Mutating an antibody Fv against a Mos1 transposase HTH domain-containing protein

A histidine on one of the target's helices marks this site, with loops from both antibody chains meeting around it. The target is a Mos1 transposase HTH domain-containing protein from Trichonephila.

Target sequence: MEVTRVEQRAYIKIAVLRKRNAMECHSELVEALGNNALPYHTVARWIGMFQQGDEQRSRRPVSVRTDLARAVIEQLMDYIKSHGLH

Starting Fv: VH: EVQLVESGGGLVQPGGSLRLSCAASGYTFTNYLIHWVRQAPGKGLEWVGYNYIGDGHTNYNEKFKGRFTISSDKSKNTAYLQMNSLRAEDTAVYYCSRPGGPVELGYWGQGTLVTVSS VL: DIQMTQSPSSLSASVGDRVTITCRASQAIYDDLAWYQQKPGKAPKLLIYSATSLETGVPSRFSGSGSGTDFTLTISSLQPEDFATYYCQEDASDTFTFGQGTKVEIK

This is the structural model for those sequences.
């Protein structure tokens, strides 16, 4: 199953709620997704927008269908837990 | 309203040093990167580097590594570009920029001119 | 590093003309491509983001197309206020490469 950029942004929003910083969040995405991970600066931009309350200004979708988003986020979190990531 | 104001430009001799400032306001300074972009007279735009204020991460255009250093002072809401060993080819307007919405270079300052000449 | 090749370097056109500017990336950048307009003495202004999306307040005569490596900015009916230099810029990597620019002159 391919993880879309919209799904990665949803993961980033969850990471902000879990008080992860940009470096931690990007490292988790790279570990799980390799070359398909959003680049560091993009992760940092989305973290900043979520912290600032500016995410609506991106004009990019943040939310996905609840069932798809839950499944993707759960899969990423399970991968992170099984590999000792935070 | 988001504002970025560059300062510190001026005339400097080859081999000299200059520190540019980018004063930021209208947002939480630690939430976003600050980019530096330059433009030589009559030429195109060239990315210099960035600093993510929140975690201190920096990245540079390889062309400038070793001569230019990007930093910030959180207490002053100010980013800095330290330029050393300046050459005539470094003559340019230097802009700072912050990510805005869907792009990395969304908000721009007015620019500050650096002239490297005898 | 990603190279961005923009063409043409300059062009002259009449009011009402259709203008096309191209930008090619040296490797795939998905849709991580923006188009900027810059007038003399001013900072660049965002026109198009994500290759095809029009920024708020930008006239609908501007459009972007393409994905991957080949991108196009089109002005469907050139207006006098469109005299400017146009840049493409990638943010698919941490190098943020600009094309060399296209100067559009109005006859």
């Amino acid at each position: 199953m391919e993880v879309t950029r919209v799904e990665q942004r949803a993961y980033i929003k969850i990471a902000v709620l879990r008080k992860r910083n940009a470096m931690e969040c990007h490292s988790e995405l790279v570990e799980a997704l390799g070359n398909n991970a959003l680049p560091y600066h993009t992760v940092a931009r989305w973290i900043g927008m979520f912290q600032q309350g500016d995410e609506q200004r991106s004009r990019r979708p943040v939310s996905v269908r609840t069932d798809l988003a839950r499944a993707v986020i759960e899969q990423l979190m399970d991968y992170i837990k099984s590999h000792g990531l935070h | 309203e988001v504002q970025l104001v560059e300062s510190g430009g001026g005339l400097v001799q080859p081999g000299g040093s200059l520190r540019l400032s980018c004063a930021a306001s209208g947002y939480t300074f630690t939430n976003y990167l600050i980019h530096w972009v330059r433009q030589a007279p009559g030429k195109g735009l060239e990315w210099v580097g960035y600093n993510y204020i929140g975690d201190g991460h920096t990245n540079y255009n390889e062309k400038f590594k070793g001569r230019f250093t990007i930093s910030s002072d959180k207490s002053k809401n100010t980013a800095y570009l330290q330029m050393n060993s300046l050459r005539a080819e470094d003559t340019a307007v230097y802009y700072c920029s912050r990510p805005g919405g869907p792009v990395e270079l969304g908000y721009w300052g007015q620019g500050t001119l650096v002239t490297v000449s005898s | 590093d990603i190279q961005m090749t923009q063409s043409p370097s300059s062009l002259s056109a009449s009011v009402g003309d259709r203008v096309t500017i191209t930008c090619r990336a040296s490797q795939a950048i998905y849709d991580d491509l923006a188009w900027y307009q810059q007038k003399p003495g001013k900072a660049p202004k965002l026109l198009i983001y994500s290759a095809t999306s029009l920024e708020t307040g930008v006239p609908s005569r501007f459009s972007g197309s393409g994905s991957g490596t080949d991108f196009t900015l089109t002005i469907s009916s050139l207006q006098p206020e469109d005299f400017a230099t146009y840049y493409c810029q990638e943010d698919a990597s941490d190098t943020f490469t600009f094309g060399q620019g296209t100067k559009v002159e109005i006859k």

All structures and binding changes here are computed predictions, not measurements. Binder residues carry HC (heavy chain) or LC (light chain), and unprefixed residues belong to the target. Numbering runs sequentially along each chain rather than by an antibody scheme. Each design is built on the best so far, called the baseline.

At the start, target H41 meets HC E104, LC D91, LC D94 and LC F96. HC E104 also forms a salt bridge with R45. CDR-H2 covers Y40, CDR-H1 lies against G48, M49 and Q52, and LC D32 pairs with R5.

Design 1. With HC G54->Q + HC D55->E in place, the Fv is predicted to bind better. In CDR-H2, a glycine with no steady contact becomes a glutamine that hydrogen-bonds to Q51. HC E55 keeps the aspartate's hydrogen bond to Y40, packs against N21, A22 and M23, and bonds to the backbone of the last two. HC Y50 loses contact with Y40. The extra methylene probably brings the carboxylate within reach of backbone amides, though either mutation could supply the gain. Both enter the baseline.

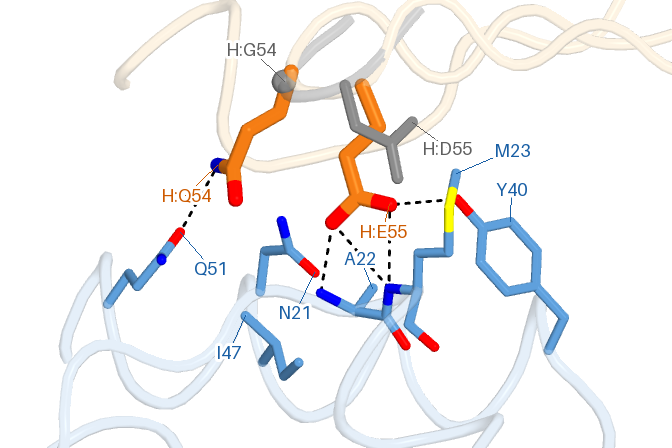
HC D55->E + HC G54->Q near target N21, A22, M23, Y40 and Q51, with old side chains gray, new ones orange and target residues blue. Throughout, dashed lines are the polar contacts of just the one model drawn; only those that persist from model to model count as bonds in the text.

Design 2. For HC N31->V + HC G101->N, predicted affinity is sharply down. In the baseline, HC N31 of CDR-H1 touches G48 and hydrogen-bonds to Q52, while the HC G101 backbone in CDR-H3 bonds to R45. The variant cannot be placed reliably, so its contacts are unknown. Valine has no polar side chain, and asparagine may crowd a loop suited to glycine. Neither is kept.

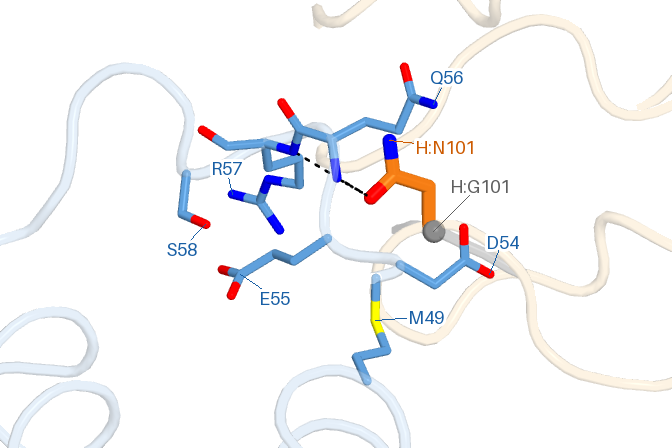
HC G101->N with target M49 and the stretch from D54 to S58.

Design 3 is the HC V103->I + LC Y49->E variant. Computed verdict: an impaired binder. HC position 103 in CDR-H3 only grazes R45 with either side chain. The framework tyrosine rests against R59, whereas glutamate hardly reaches it, suggesting that an opposite charge alone may not replace a broad ring. HC P102 also trades its S58 contact for a backbone bond to R45, and HC Y50 meets H41. The baseline stands.

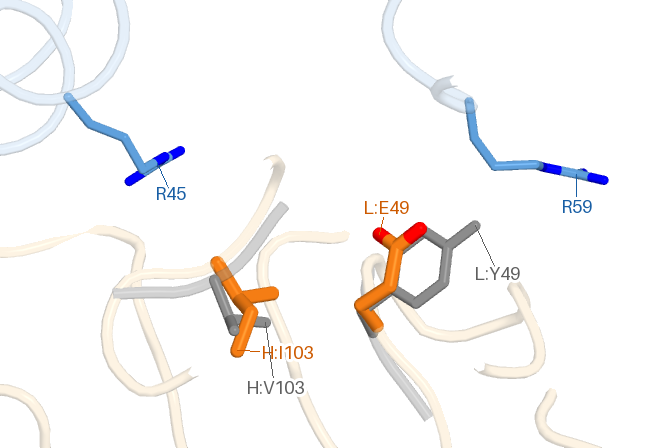
LC Y49->E + HC V103->I with target R45 and R59.

Design 4. Modelled binding with LC Y30->H + LC F96->L improves. Each position keeps its partner, R5 for the CDR-L1 histidine and H41 for the CDR-L3 leucine. The new contacts appear on the other chain, where HC L33 reaches A44 and HC Y50 meets Y40 and H41. Smaller light-chain residues may let the helix settle closer to the heavy chain. Both mutations carry forward.

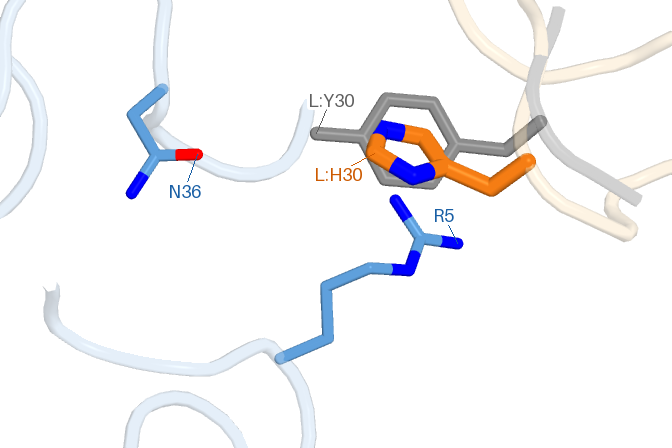
LC Y30->H with target R5 and N36.

Design 5. When HC P99->E + LC H30->Y go into the binder, predicted affinity roughly holds. The CDR-H3 glutamate lies against R45 as proline does, without forming a salt bridge, and the restored tyrosine still contacts R5. The hydrogen bond to Q52 passes from HC N31 to HC Y32, which loses G48 and M49. The mutations may each matter little, or they may cancel. The baseline is unchanged.

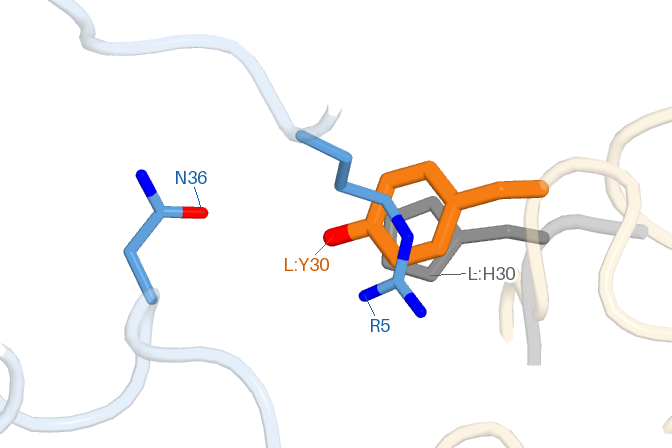
LC H30->Y with target R5 and N36.

Design 6. The HC P99->Y + HC V103->L change badly hurts predicted binding. Tyrosine retains the R45 contact, but leucine loses even valine's light touch there. HC P102 gains W46 and M49 and HC L33 gains R45, while HC N31 loses its Q52 bond, HC Y32 loses M49 and HC Y50 loses Y40. Added bulk in CDR-H3 may displace the neighbouring loops. The pair is dropped.

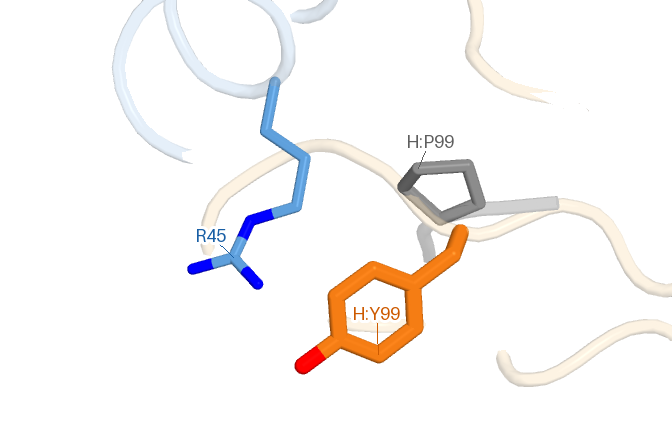
HC P99->Y with target R45.

Design 7. With HC G101->K + LC S50->I in place, the Fv is expected to bind far worse. Lysine lies against M49, but the glycine's backbone bond to R45 is gone. In CDR-L2, isoleucine gives up serine's hydrogen bond to R60 and finds no steady partner. As in design 2, replacing HC G101 accompanies a large loss, which suggests, without isolating it, a need for glycine's flexibility. The baseline stays.

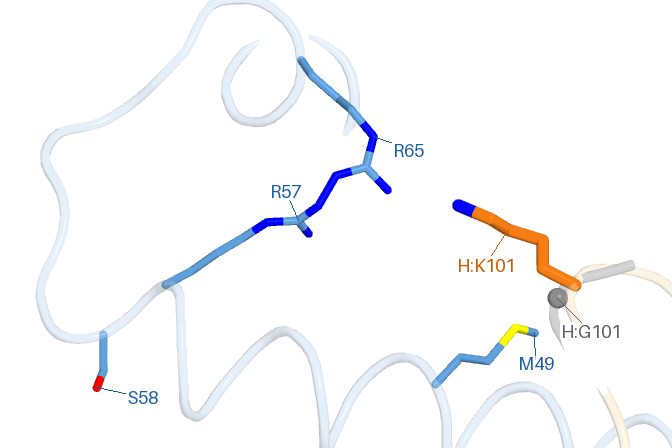
HC G101->K with target M49, R57, S58 and R65.

Design 8. For HC Y52->L + LC D31->F, computed affinity is far down. The CDR-H2 tyrosine spans A22, Y40 and A44, while leucine covers only the last two. In CDR-L1, phenylalanine removes a salt bridge to R60 and makes no lasting contact. HC Y50, HC Q54 and LC H30 lose contacts too, and a new salt bridge from LC E55 to R57 does not rescue the design. Lost aromatic surface and lost charge are both plausible causes. Neither mutation is retained.

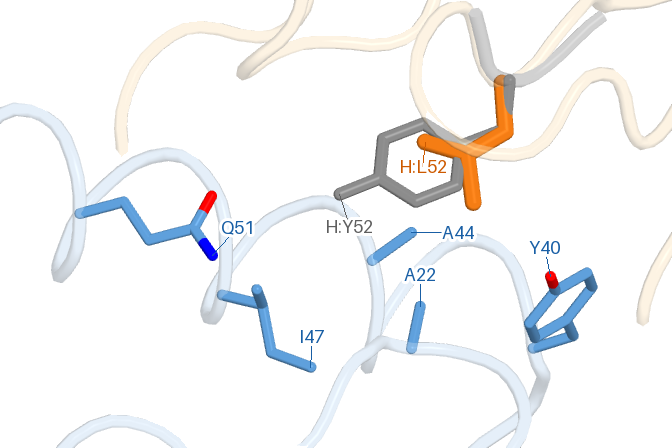
HC Y52->L with target A22, Y40, A44, I47 and Q51.

Design 9 is the HC N31->L + LC S50->E variant. Predicted verdict: an improved binder. Leucine exchanges the asparagine's G48 contact and Q52 bond for packing along Q51 and Q52, and HC Y32 now bonds to Q52. LC E50 loses the serine's bond to R60 and only brushes R9. HC L33 also loses A44, and HC Y52 loses A22. Leucine may suit the glutamines' aliphatic stems, and glutamate the target's many arginines, but the contacts do not clearly explain the gain. Both join the baseline.

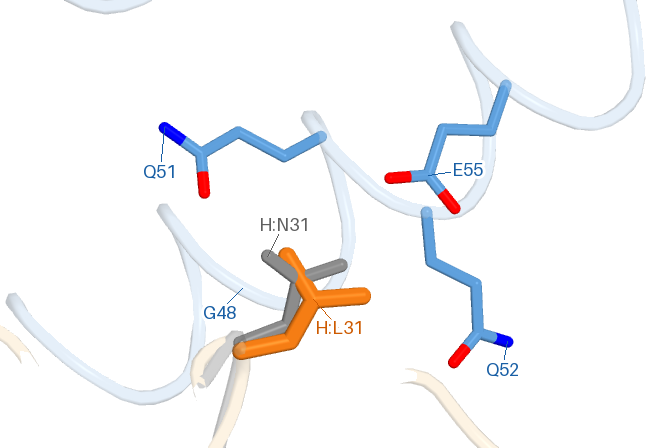
HC N31->L with target G48, Q51, Q52 and E55.

Design 10. Modelled binding with HC Y52->I + HC E55->W worsens greatly. Isoleucine keeps Y40 but loses A44. Tryptophan still covers N21, A22 and M23, yet makes none of glutamate's hydrogen bonds to that backbone or to Y40. HC Y32 also loses M49 and its Q52 bond. Covering this patch is probably no substitute for satisfying its polar groups. The pair is set aside.

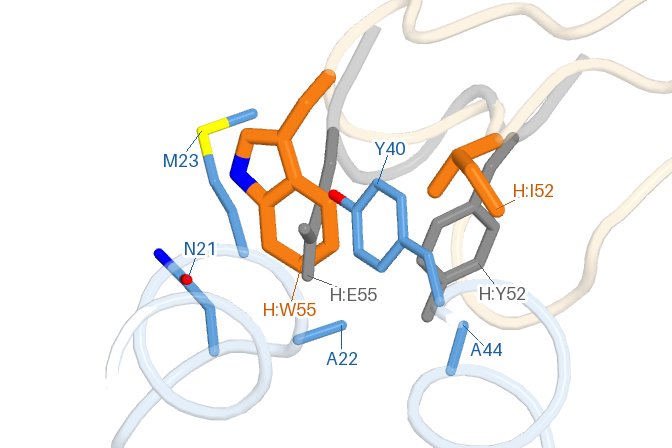
HC E55->W + HC Y52->I with target N21, A22, M23, Y40 and A44.

Design 11. When HC L33->Y + LC D94->T go in, predicted affinity falls steeply. In the baseline, HC L33 of CDR-H1 sits against H41, and LC D94 of CDR-L3 skims P39, Y40 and H41. No dependable complex emerges for the variant. Tyrosine may be too large for the space around H41, although the lost charge could also matter. The baseline remains.

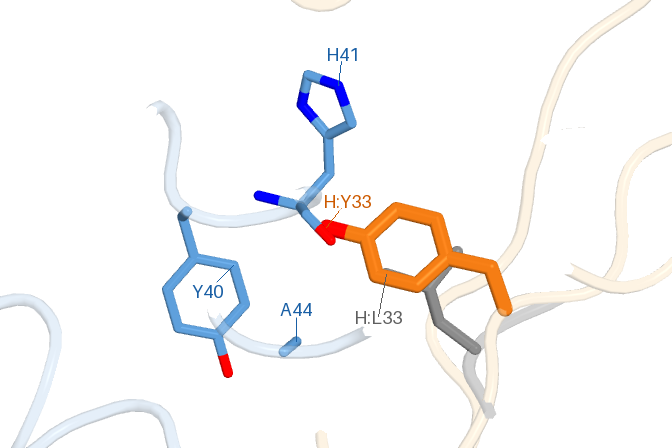
HC L33->Y with target Y40, H41 and A44.

Design 12. The HC Y32->R + LC D32->W change severely hurts computed binding. It removes a ring that covers G48, M49 and Q52 and bonds to Q52, along with the aspartate paired with R5. The variant's placement is too uncertain to assign contacts. Both mutations make the binder more positive, which probably suits this arginine-rich surface poorly. Neither carries forward.

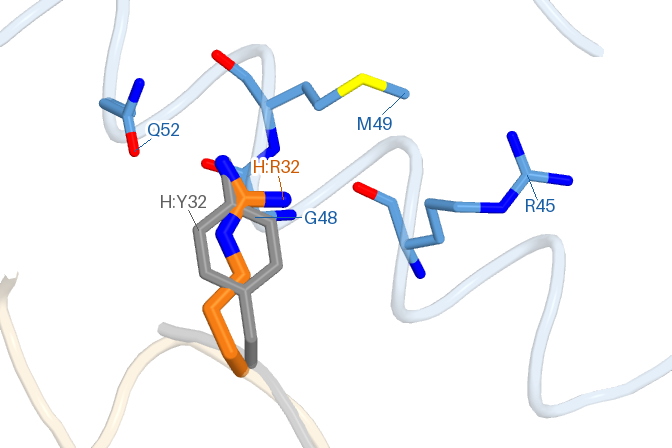
HC Y32->R laid onto the baseline pose, with target R45, G48, M49 and Q52.

Design 13. With HC L31->D + HC H57->N in place, the Fv is predicted to bind worse. Aspartate touches and hydrogen-bonds to Q52 but lacks leucine's contact with Q51, and HC Y32 loses M49 and its own Q52 bond. In CDR-H2, asparagine meets Y40 as histidine does, though without a ring. Reduced packing may outweigh the new contacts that LC D31 and LC E50 make with R60. The baseline stands.

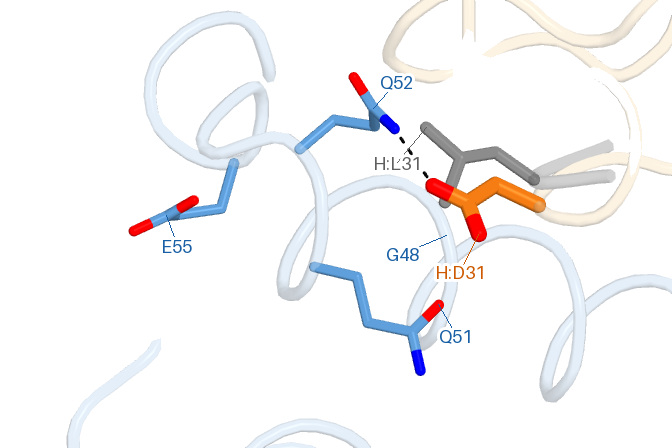
HC L31->D with target G48, Q51, Q52 and E55.

Design 14. For HC L33->Y + HC P99->L, modelled affinity is well down, by a large margin. The original residues lie against H41 and R45 respectively, and the variant yields no trustworthy arrangement. HC L33->Y is shared with design 11, so crowding at H41 is a reasonable suspect, though it is never tested alone. Both mutations are discarded.

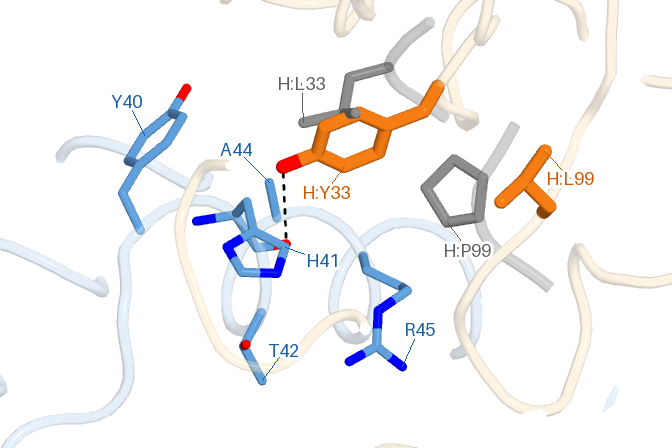
HC L33->Y + HC P99->L with target Y40, H41, T42, A44 and R45.

Design 15 is the HC Y52->I + HC E55->R variant. Computed verdict: a heavily impaired binder. The tyrosine over Y40 and A44 is gone, as is the glutamate bonded to A22, M23 and Y40, and no new contacts can be assigned with confidence. Arginine donates hydrogen bonds where the target backbone likely needs an acceptor. The isoleucine shared with design 10 could equally be responsible. Neither is kept.

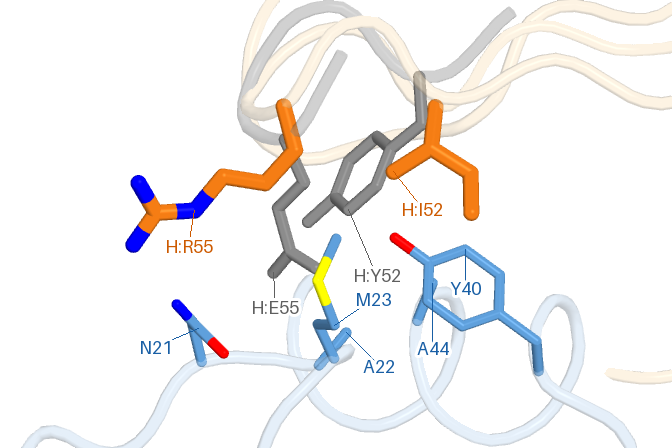
HC E55->R + HC Y52->I laid onto the baseline pose, with target N21, A22, M23, Y40 and A44.

Design 16. Predicted binding with HC Y50->P + HC R98->E worsens drastically. Proline loses the tyrosine's contact with H41 and may distort the strand entering CDR-H2, since HC Y52 loses A44 and HC E55 loses N21 and its A22 bond. In CDR-H3, HC E98 forms a salt bridge with R57, where the arginine has no steady contact. That new pairing does not compensate, and the baseline stays.

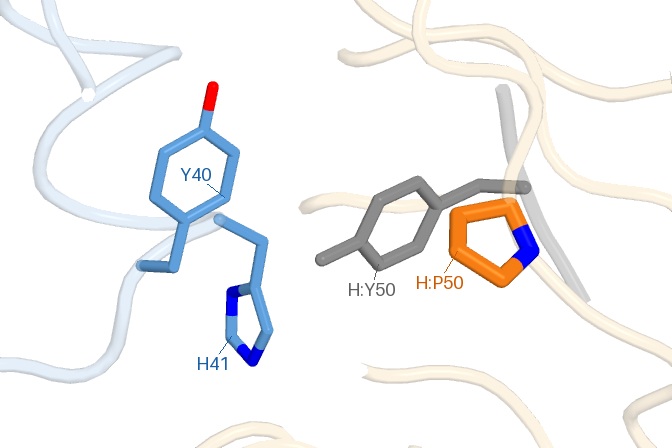
HC Y50->P with target Y40 and H41.

The best overall is design 9, carrying HC N31->L + HC G54->Q + HC D55->E + LC Y30->H + LC S50->E + LC F96->L. It is predicted to bind far better than the starting Fv, with a confidently modelled interface.

Final Fv: VH: EVQLVESGGGLVQPGGSLRLSCAASGYTFTLYLIHWVRQAPGKGLEWVGYNYIQEGHTNYNEKFKGRFTISSDKSKNTAYLQMNSLRAEDTAVYYCSRPGGPVELGYWGQGTLVTVSS VL: DIQMTQSPSSLSASVGDRVTITCRASQAIHDDLAWYQQKPGKAPKLLIYEATSLETGVPSRFSGSGSGTDFTLTISSLQPEDFATYYCQEDASDTLTFGQGTKVEIK

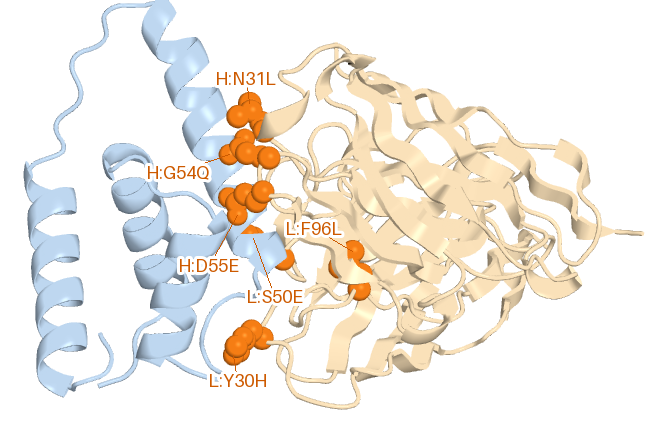
The whole final complex, with the target pale blue, the binder pale orange and side chains that differ from the start as orange spheres.

The predictions favor a binder that encloses H41 with HC L33, HC Y50, HC E104, LC D91, LC S93 and LC L96, and holds R45 through the HC E104 carboxylate and the backbone of HC G101 and HC P102. Around Y40 they favor rings at HC 52 and HC 57, with a glutamate at HC 55 long enough to reach the A22 and M23 backbone. Leucine at HC 31 and tyrosine at HC 32 suit the patch from G48 to Q52, while an aspartate at LC 32 pairs with R5 beside a ring at LC 30.

They disfavor added bulk at HC 33, large hydrophobic residues at HC 99, replacing the glycine at HC 101, aliphatic residues at HC 52, proline at HC 50, and removing acids that pair with target arginines. Because every design changes two positions, these preferences for single residues remain inferences.